Q: How can a nanobody grip a site on aspartate 1-decarboxylase whose strands and loops mix positive charges and polar groups with greasy patches?

A: It must cover the greasy patches without burying polar groups unpaired. All structures, gains and losses here are computational estimates, not measurements.

Q: The target sequence is MNISLLRTKIHRATVTGADLNYEGSVSICPDLIKASGLLMNERVDIYNCNNGARFSTYVIKGKKGEICLNGAAARHVQKGDLVIICSYCGLSMDEAKKHEPTVVFVNAKNKVTEKRKEDRKNNK

The starting nanobody is QVKLEESGGGSVQAGGSLRLSCAASGHISRIYDMGWFRQVPGKEREGVARIVIVDSTAWYADSVRDRFTISQDNAKNTVYLQMNSLKLEDTAIYYCTLGLLILAISPGESEVWGQGTQVTVSS

Folding the sequences together gives this model.
């Protein structure tokens, strides 16, 4: 039996653009892709902290500092909105017991300020 | 719980300046960022400025860049928005907002909003 756990999270990154005239995706700064461990074309769920929208799209490589929502996803954001970008993984119960999601914190320029593995303490 | 106390605002002639203040109280060690949105009646809210508390980096909307400055006073858990060279189009209700640090196994909403402060710019 597999359950879904948080794999990685980018916390409160700043939306730098919204482009209705491009295929549906999210363009993400390469440094954030590296820090989060997100993969090209990986499905992500995005929570807009400013308007409460929740939607899914997939990752593409953006420019430095960029978080741009493309296509239909662009309708859910405005430039300057804060988003939480999450990816989930399916794990067996044994894998889940050992799992630690990655959390990436950023500043207002979408530069990494802290990266941690969110441990569940001592799993008690 | 975190609460916001807003001050500043009012009426000013075009080209003038105002300073908004927003003080946070409560569980303040969990504040991630603070900033302002503004709303003109009949239009959607738009972001104005935001500061990330840990390193004071700031974001500004293109329409206010180089005229507005956001800053923080860590000792008072207060952020300030200095608004210079005000224009008629800056007339709006300005809402202080903050985001809380969420320990992050699940996504959650942690946005807190102030009651809003009227800014009116006249010719």
């Amino acid at each position: 039996m597999n359950i879904s756990l948080l794999r990685t999270k980018i916390h409160r990154a700043t939306v730098t653009g919204a482009d209705l005239n491009y295929e549906g995706s999210v363009s993400i700064c390469p440094d954030l892709i590296k820090a989060s461990g997100l993969l090209m074309n990986e499905r992500v769920d995005i929570y807009n902290c400013n308007n409460g929208a929740r939607f899914s799209t997939y990752v593409i490589k953006g420019k430095k500092g960029e978080i741009c929502l493309n296509g239909a996803a662009a309708r859910h954001v405005q430039k300057g909105d804060l988003v939480i970008i999450c990816s989930y993984c399916g794990l067996s119960m044994d894998e889940a017991k050992k799992h630690e999601p990655t959390v990436v914190f950023v500043n207002a320029k979408n530069k990494v300020t802290e990266k941690r593995k969110e441990d569940r303490k001592n799993n008690k | 719980q975190v609460k916001l106390e807003e001050s500043g605002g009012g009426s000013v002639q075009a080209g003038g300046s105002l300073r908004l203040s927003c003080a946070a109280s409560g569980h303040i060690s969990r504040i991630y960022d603070m900033g302002w949105f503004r709303q003109v009646p009949g239009k959607e809210r738009e972001g104005v400025a935001r500061i990330v508390i840990v390193d004071s980096t700031a974001w500004y909307a293109d329409s206010v860049r180089d005229r507005f400055t956001i800053s923080q006073d860590n000792a008072k858990n207060t952020v300030y928005l200095q608004m210079n060279s005000l224009k008629l189009e800056d007339t709006a209700i300005y809402y202080c907002t903050l985001g809380l640090l969420i320990l992050a196994i699940s996504p959650g909403e942690s946005e807190v909003w102030g009651q809003g402060t009227q800014v009116t710019v006249s010719s």

Numbering runs sequentially along each chain, not by an antibody scheme, and mutations are always in the nanobody. What do D33→A, T57→S and S110→F do?

A: D33 in CDR1 forms a salt bridge with target R12, which S110 in CDR3 grazes. T57 in CDR2 rests on target N107 and A108, hydrogen-bonding to the latter's backbone. The mutant ranks far lower, with no reliable pose. Losing the salt bridge is a plausible cause, though not an isolated one.

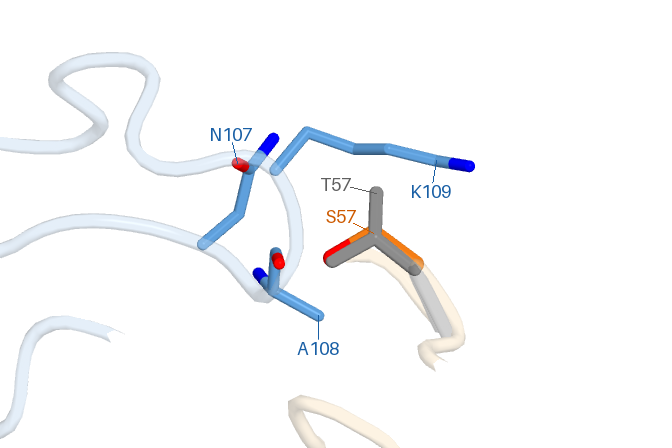
T57→S overlaid on the parent pose near target N107, A108 and K109, with old side chains gray, new ones orange and target residues blue. These views use one predicted model apiece and draw its polar contacts as dashes; the text follows the consensus of the predictions, so the two can differ.

Q: What about L103→G alone?

A: L103 in CDR3 only brushes target E118. The predicted effect is strongly negative, and no dependable complex emerges. So faint a contact cannot explain this; glycine may loosen the loop.

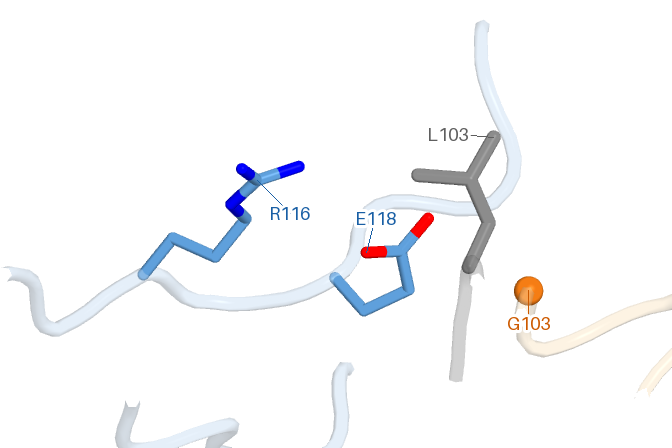
L103→G on the parent pose, near target R116 and E118.

Q: How do V54→N, L100→F and I105→F fare?

A: V54 in CDR2 leans on target T113. In CDR3, L100 skims target H11 and R12, while I105 has no lasting contact. The mutant badly underperforms in silico and cannot be placed confidently. Lost nonpolar contact or crowding by the rings could be responsible.

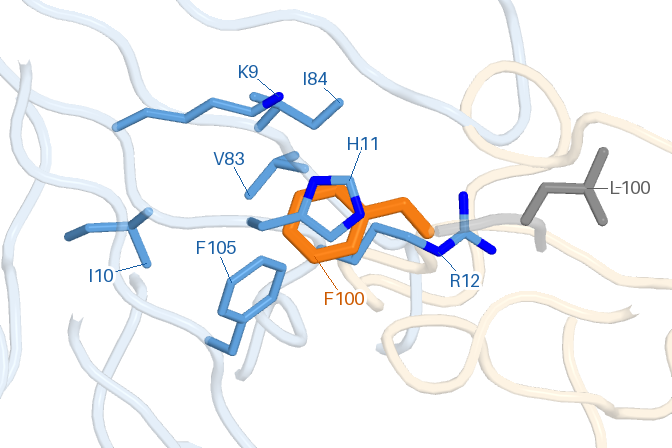
L100→F on the parent pose, near target H11, R12 and I84.

Q: And A58→K, G99→Y and L101→T?

A: A58 in CDR2 grazes target A108 and K109. In CDR3, G99 grazes target R12 and L101 lies against target F105. By the model, this mutant is much less likely to bind, and its pose is uncertain. Tyrosine may not fit where glycine sat, and threonine offers the target's ring less hydrocarbon.

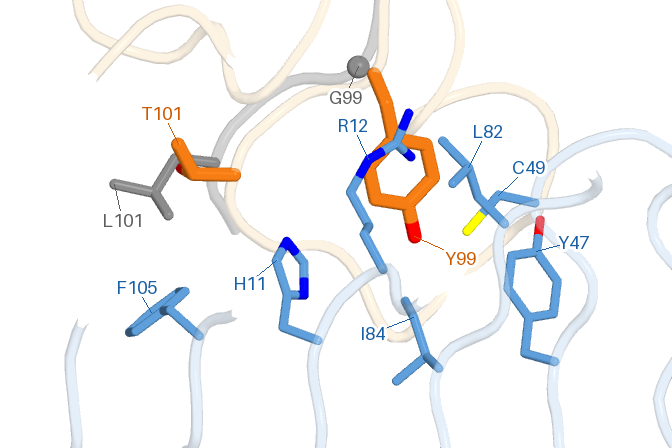
G99→Y and L101→T on the parent pose, near target R12 and F105.

Q: What follows from Y32→W, R50→L and S110→H?

A: Y32 in CDR1 nestles against target H11, R12 and F105 and hydrogen-bonds to the backbone of V106. R50 in CDR2 rests on target L82, and S110 brushes target R12. The mutant ranks far lower, without a trustworthy pose. Tryptophan might overfill that niche, but its role is not separable.

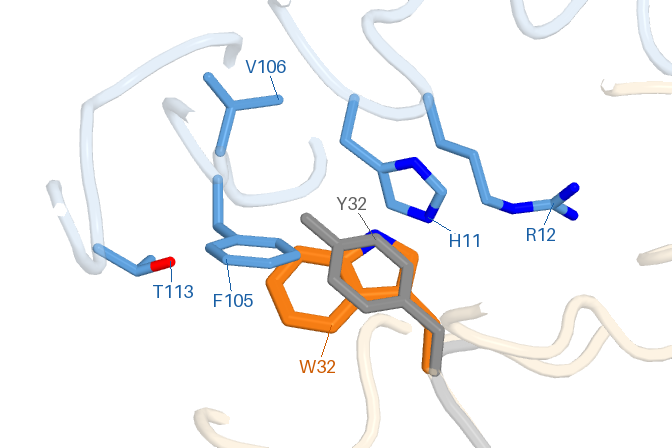
Y32→W on the parent pose, near target H11, R12, F105 and V106.

Q: How about V54→N with L100→Y and L103→S?

A: V54 contacts target T113, L100 skims target H11 and R12, and L103 skims target E118. The predicted effect is strongly negative, leaving no credible placement. All three swaps make aliphatic positions more polar, perhaps costing packing.

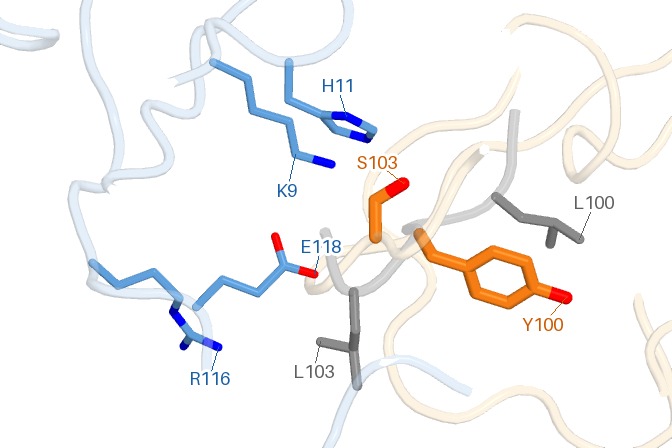
L103→S and L100→Y near target K9, H11, R116 and E118.

Q: What does D55→H do by itself?

A: D55 in CDR2 sits against target N107 and hydrogen-bonds to it. The mutant underperforms severely in silico, with no settled pose. A short carboxylate suits the target's amide, and a bulkier, mostly neutral ring probably cannot reproduce that pairing.

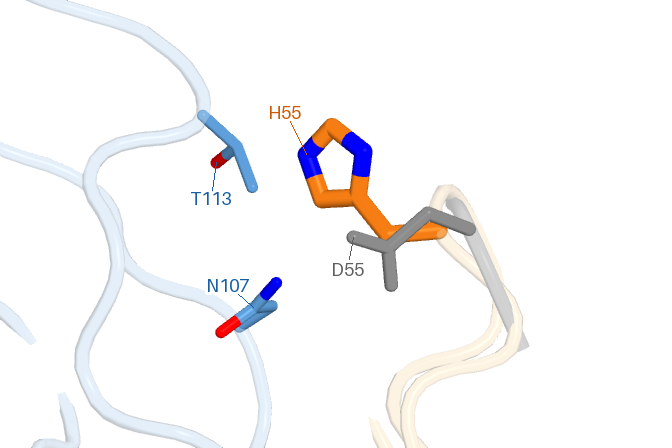
D55→H on the parent pose, near target N107 and T113.

Q: What about V52→F with I102→L?

A: V52 in CDR2 rests on target N107 and A108, and I102 in CDR3 on target H11. The mutant ranks higher and becomes the parent sequence. F52 keeps both contacts and reaches target V106, L102 only grazes target K9 and H11, and nanobody P107 gains contact with target Y47. The ring may cover the surface better, though the mutations share the credit.

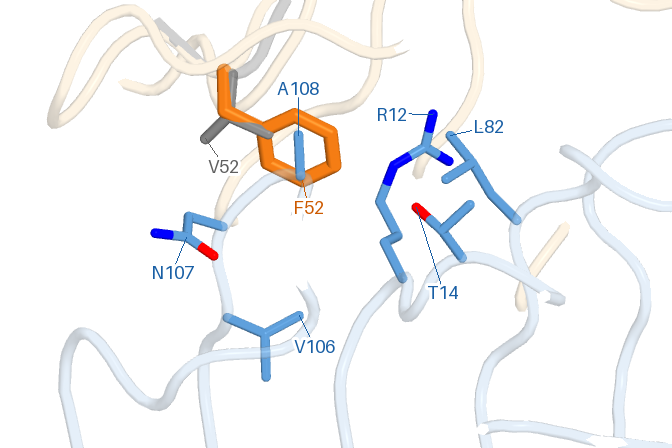
V52→F near target V106, N107 and A108.

Q: And S110→Y alone?

A: S110 now lightly touches target H11, R12, C49 and I84. The predicted effect is positive, so Y110 joins the parent sequence. The tyrosine merely brushes target R12, but F52 gains contact with target L82, and the backbone of A58 hydrogen-bonds to target K109. The benefit may be indirect, through a change in seating.

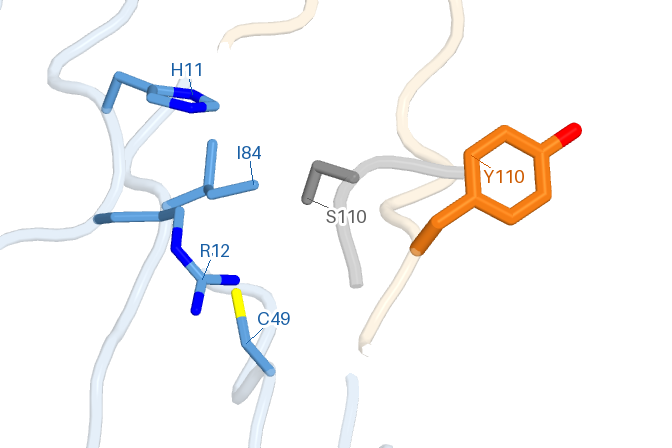
S110→Y near target H11, R12, C49 and I84.

Q: How do W59→D and P107→M fare?

A: W59 in CDR2 covers target T14 and G80, while P107 in CDR3 lies against target Y47 and R54. The model finds the mutant far less likely to bind and gives no firm pose. Aspartate cannot replace a broad ring, and losing proline may relax the loop.

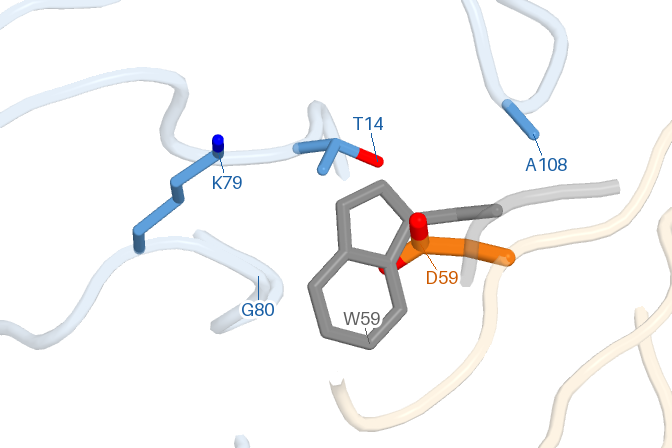
W59→D near target T14, K79 and G80.

Q: What about S29→Y and S56→G?

A: Neither serine, in CDR1 and CDR2 respectively, touches the target consistently. The mutant ranks far lower. Y29 reaches target I3 and A96, while G56 makes no stable contact. The pose moves, F52 loses target L82 and V106, and A58 loses its bond to target K109. The new contacts may come at the expense of more useful ones.

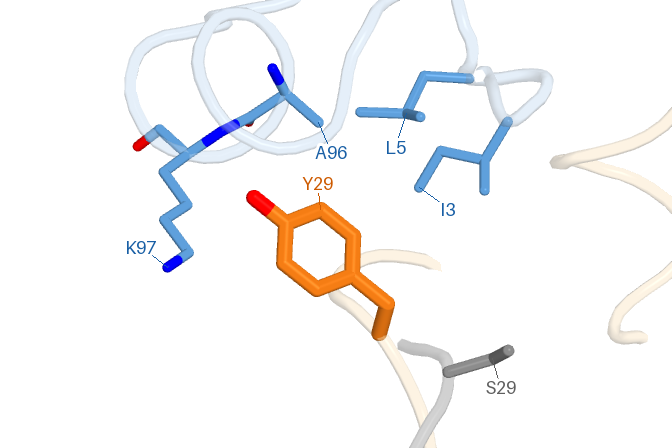
S29→Y near target I3 and A96, with the old binder overlaid on the new pose.

Q: What happens with Y32→H, L103→G and E111→N?

A: Y32 contacts target H11, R12 and F105 and hydrogen-bonds to the backbones of H11 and V106. L103 now rests on target E118, and E111 in CDR3 forms a salt bridge with target R12. The mutant outperforms the parent sequence in silico and replaces it.

In a shifted pose, H32 still lies against target H11 and R12, G103 grazes target K9 and H11, and N111 hydrogen-bonds to target R12 and the backbone of C49. I105 gains packing on target Y47 and a backbone hydrogen bond to target R54. Nanobody E44, F52 and A58 lose their contacts with target Q78, L82 and K109, respectively. The reseated CDR3 may outweigh those losses. L103→G alone ranked far lower earlier, so its effect apparently depends on context.

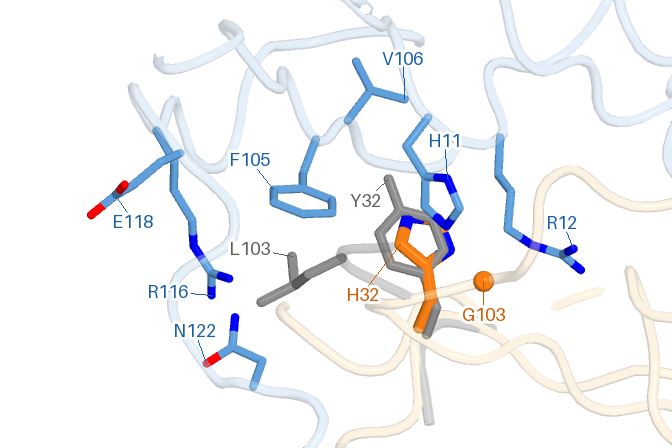
Y32→H and L103→G near target H11, R12, F105 and E118.

Q: And S29→N with D55→E?

A: S29 has no persistent contact, and D55 touches and hydrogen-bonds to target N107. The predicted effect is negative. N29 also stays clear, while E55 keeps the bond but leans on target T113. F52 regains target L82, but V54 loses target T113 and T57 loses packing on target A108. The longer acid may displace its neighbors.

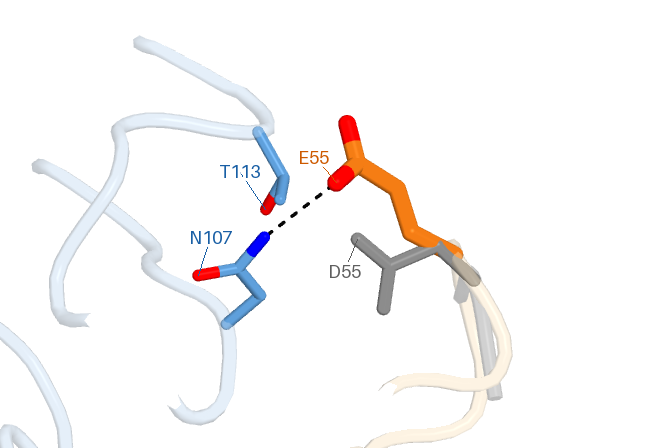
D55→E near target N107 and T113.

Q: What do D55→I, A58→Q and A104→I do?

A: D55 hydrogen-bonds to target N107, A58 skims target A108, and A104 in CDR3 skims target I84. The mutant ranks far lower, with no convincing pose. Isoleucine's side chain cannot hydrogen-bond to the target's amide, a likely contributor.

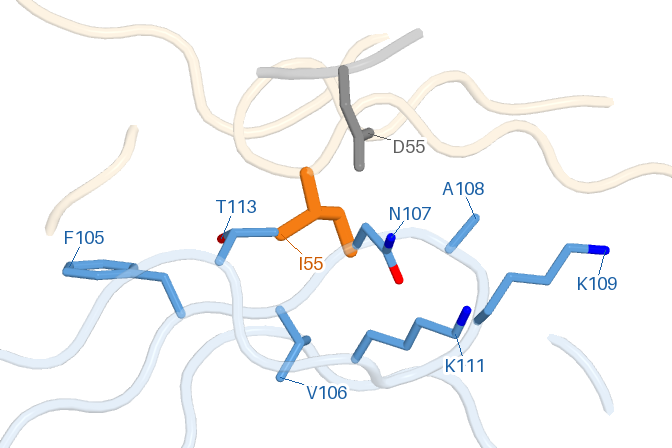
D55→I on the parent pose, near target N107 and T113.

Q: How about V54→T with T57→M?

A: V54 rests on target T113, and T57 lies against target N107 and A108, bonding to the latter's backbone. By the model, the mutant is much less likely to bind. T54 loses steady contact, and M57 touches target A108 and K109 without the hydrogen bond. The pose moves, detaching I105 from target Y47 and R54, and Y110 from target I84. Disturbing CDR2 may therefore unseat CDR3.

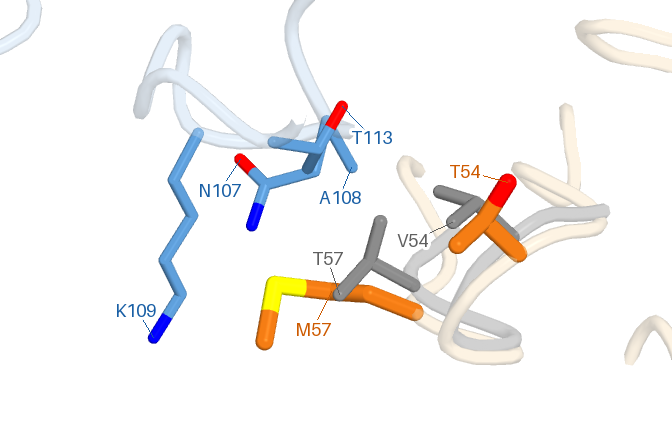
T57→M and V54→T near target N107, A108, K109 and T113.

Q: Which design is best overall?

A: The one carrying Y32→H, V52→F, I102→L, L103→G, S110→Y and E111→N ranks far higher than the start, with a confidently predicted interface.

Its sequence is QVKLEESGGGSVQAGGSLRLSCAASGHISRIHDMGWFRQVPGKEREGVARIFIVDSTAWYADSVRDRFTISQDNAKNTVYLQMNSLKLEDTAIYYCTLGLLLGAISPGEYNVWGQGTQVTVSS

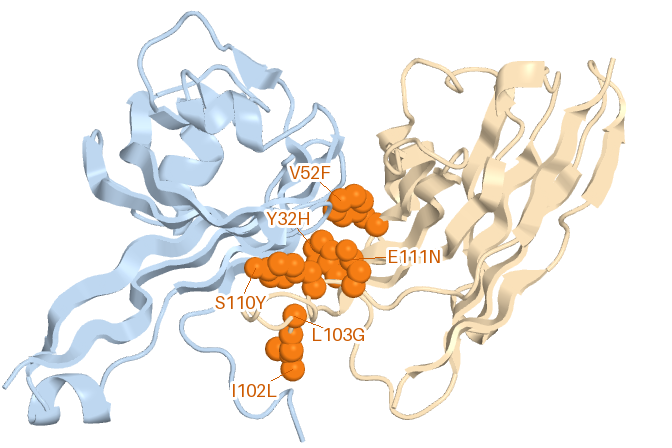
The final complex, with the target pale blue, the binder pale orange and side chains that differ from the start as orange spheres.

Q: What does this target want from a binder?

A: The predictions favor surrounding target H11 and R12 with a ring at nanobody position 32, an acid at 33, an amide at 111 and backbone hydrogen bonds from L100, L101 and Y110. Target N107 and A108 suit an aromatic at 52, a short acid at 55 and threonine's hydroxyl at 57. Nonpolar cover comes from V54 on target T113, W59 on target G80, L101 on target F105, and I105 and Y110 on target Y47. Y110 also covers target C49 and I84 and hydrogen-bonds to target R54.

The predictions disfavor replacing D55, introducing G103 alone, and combinations that strip CDR2 of its packing or hydrogen bonds. Most of these preferences come from grouped mutations, so individual assignments remain tentative.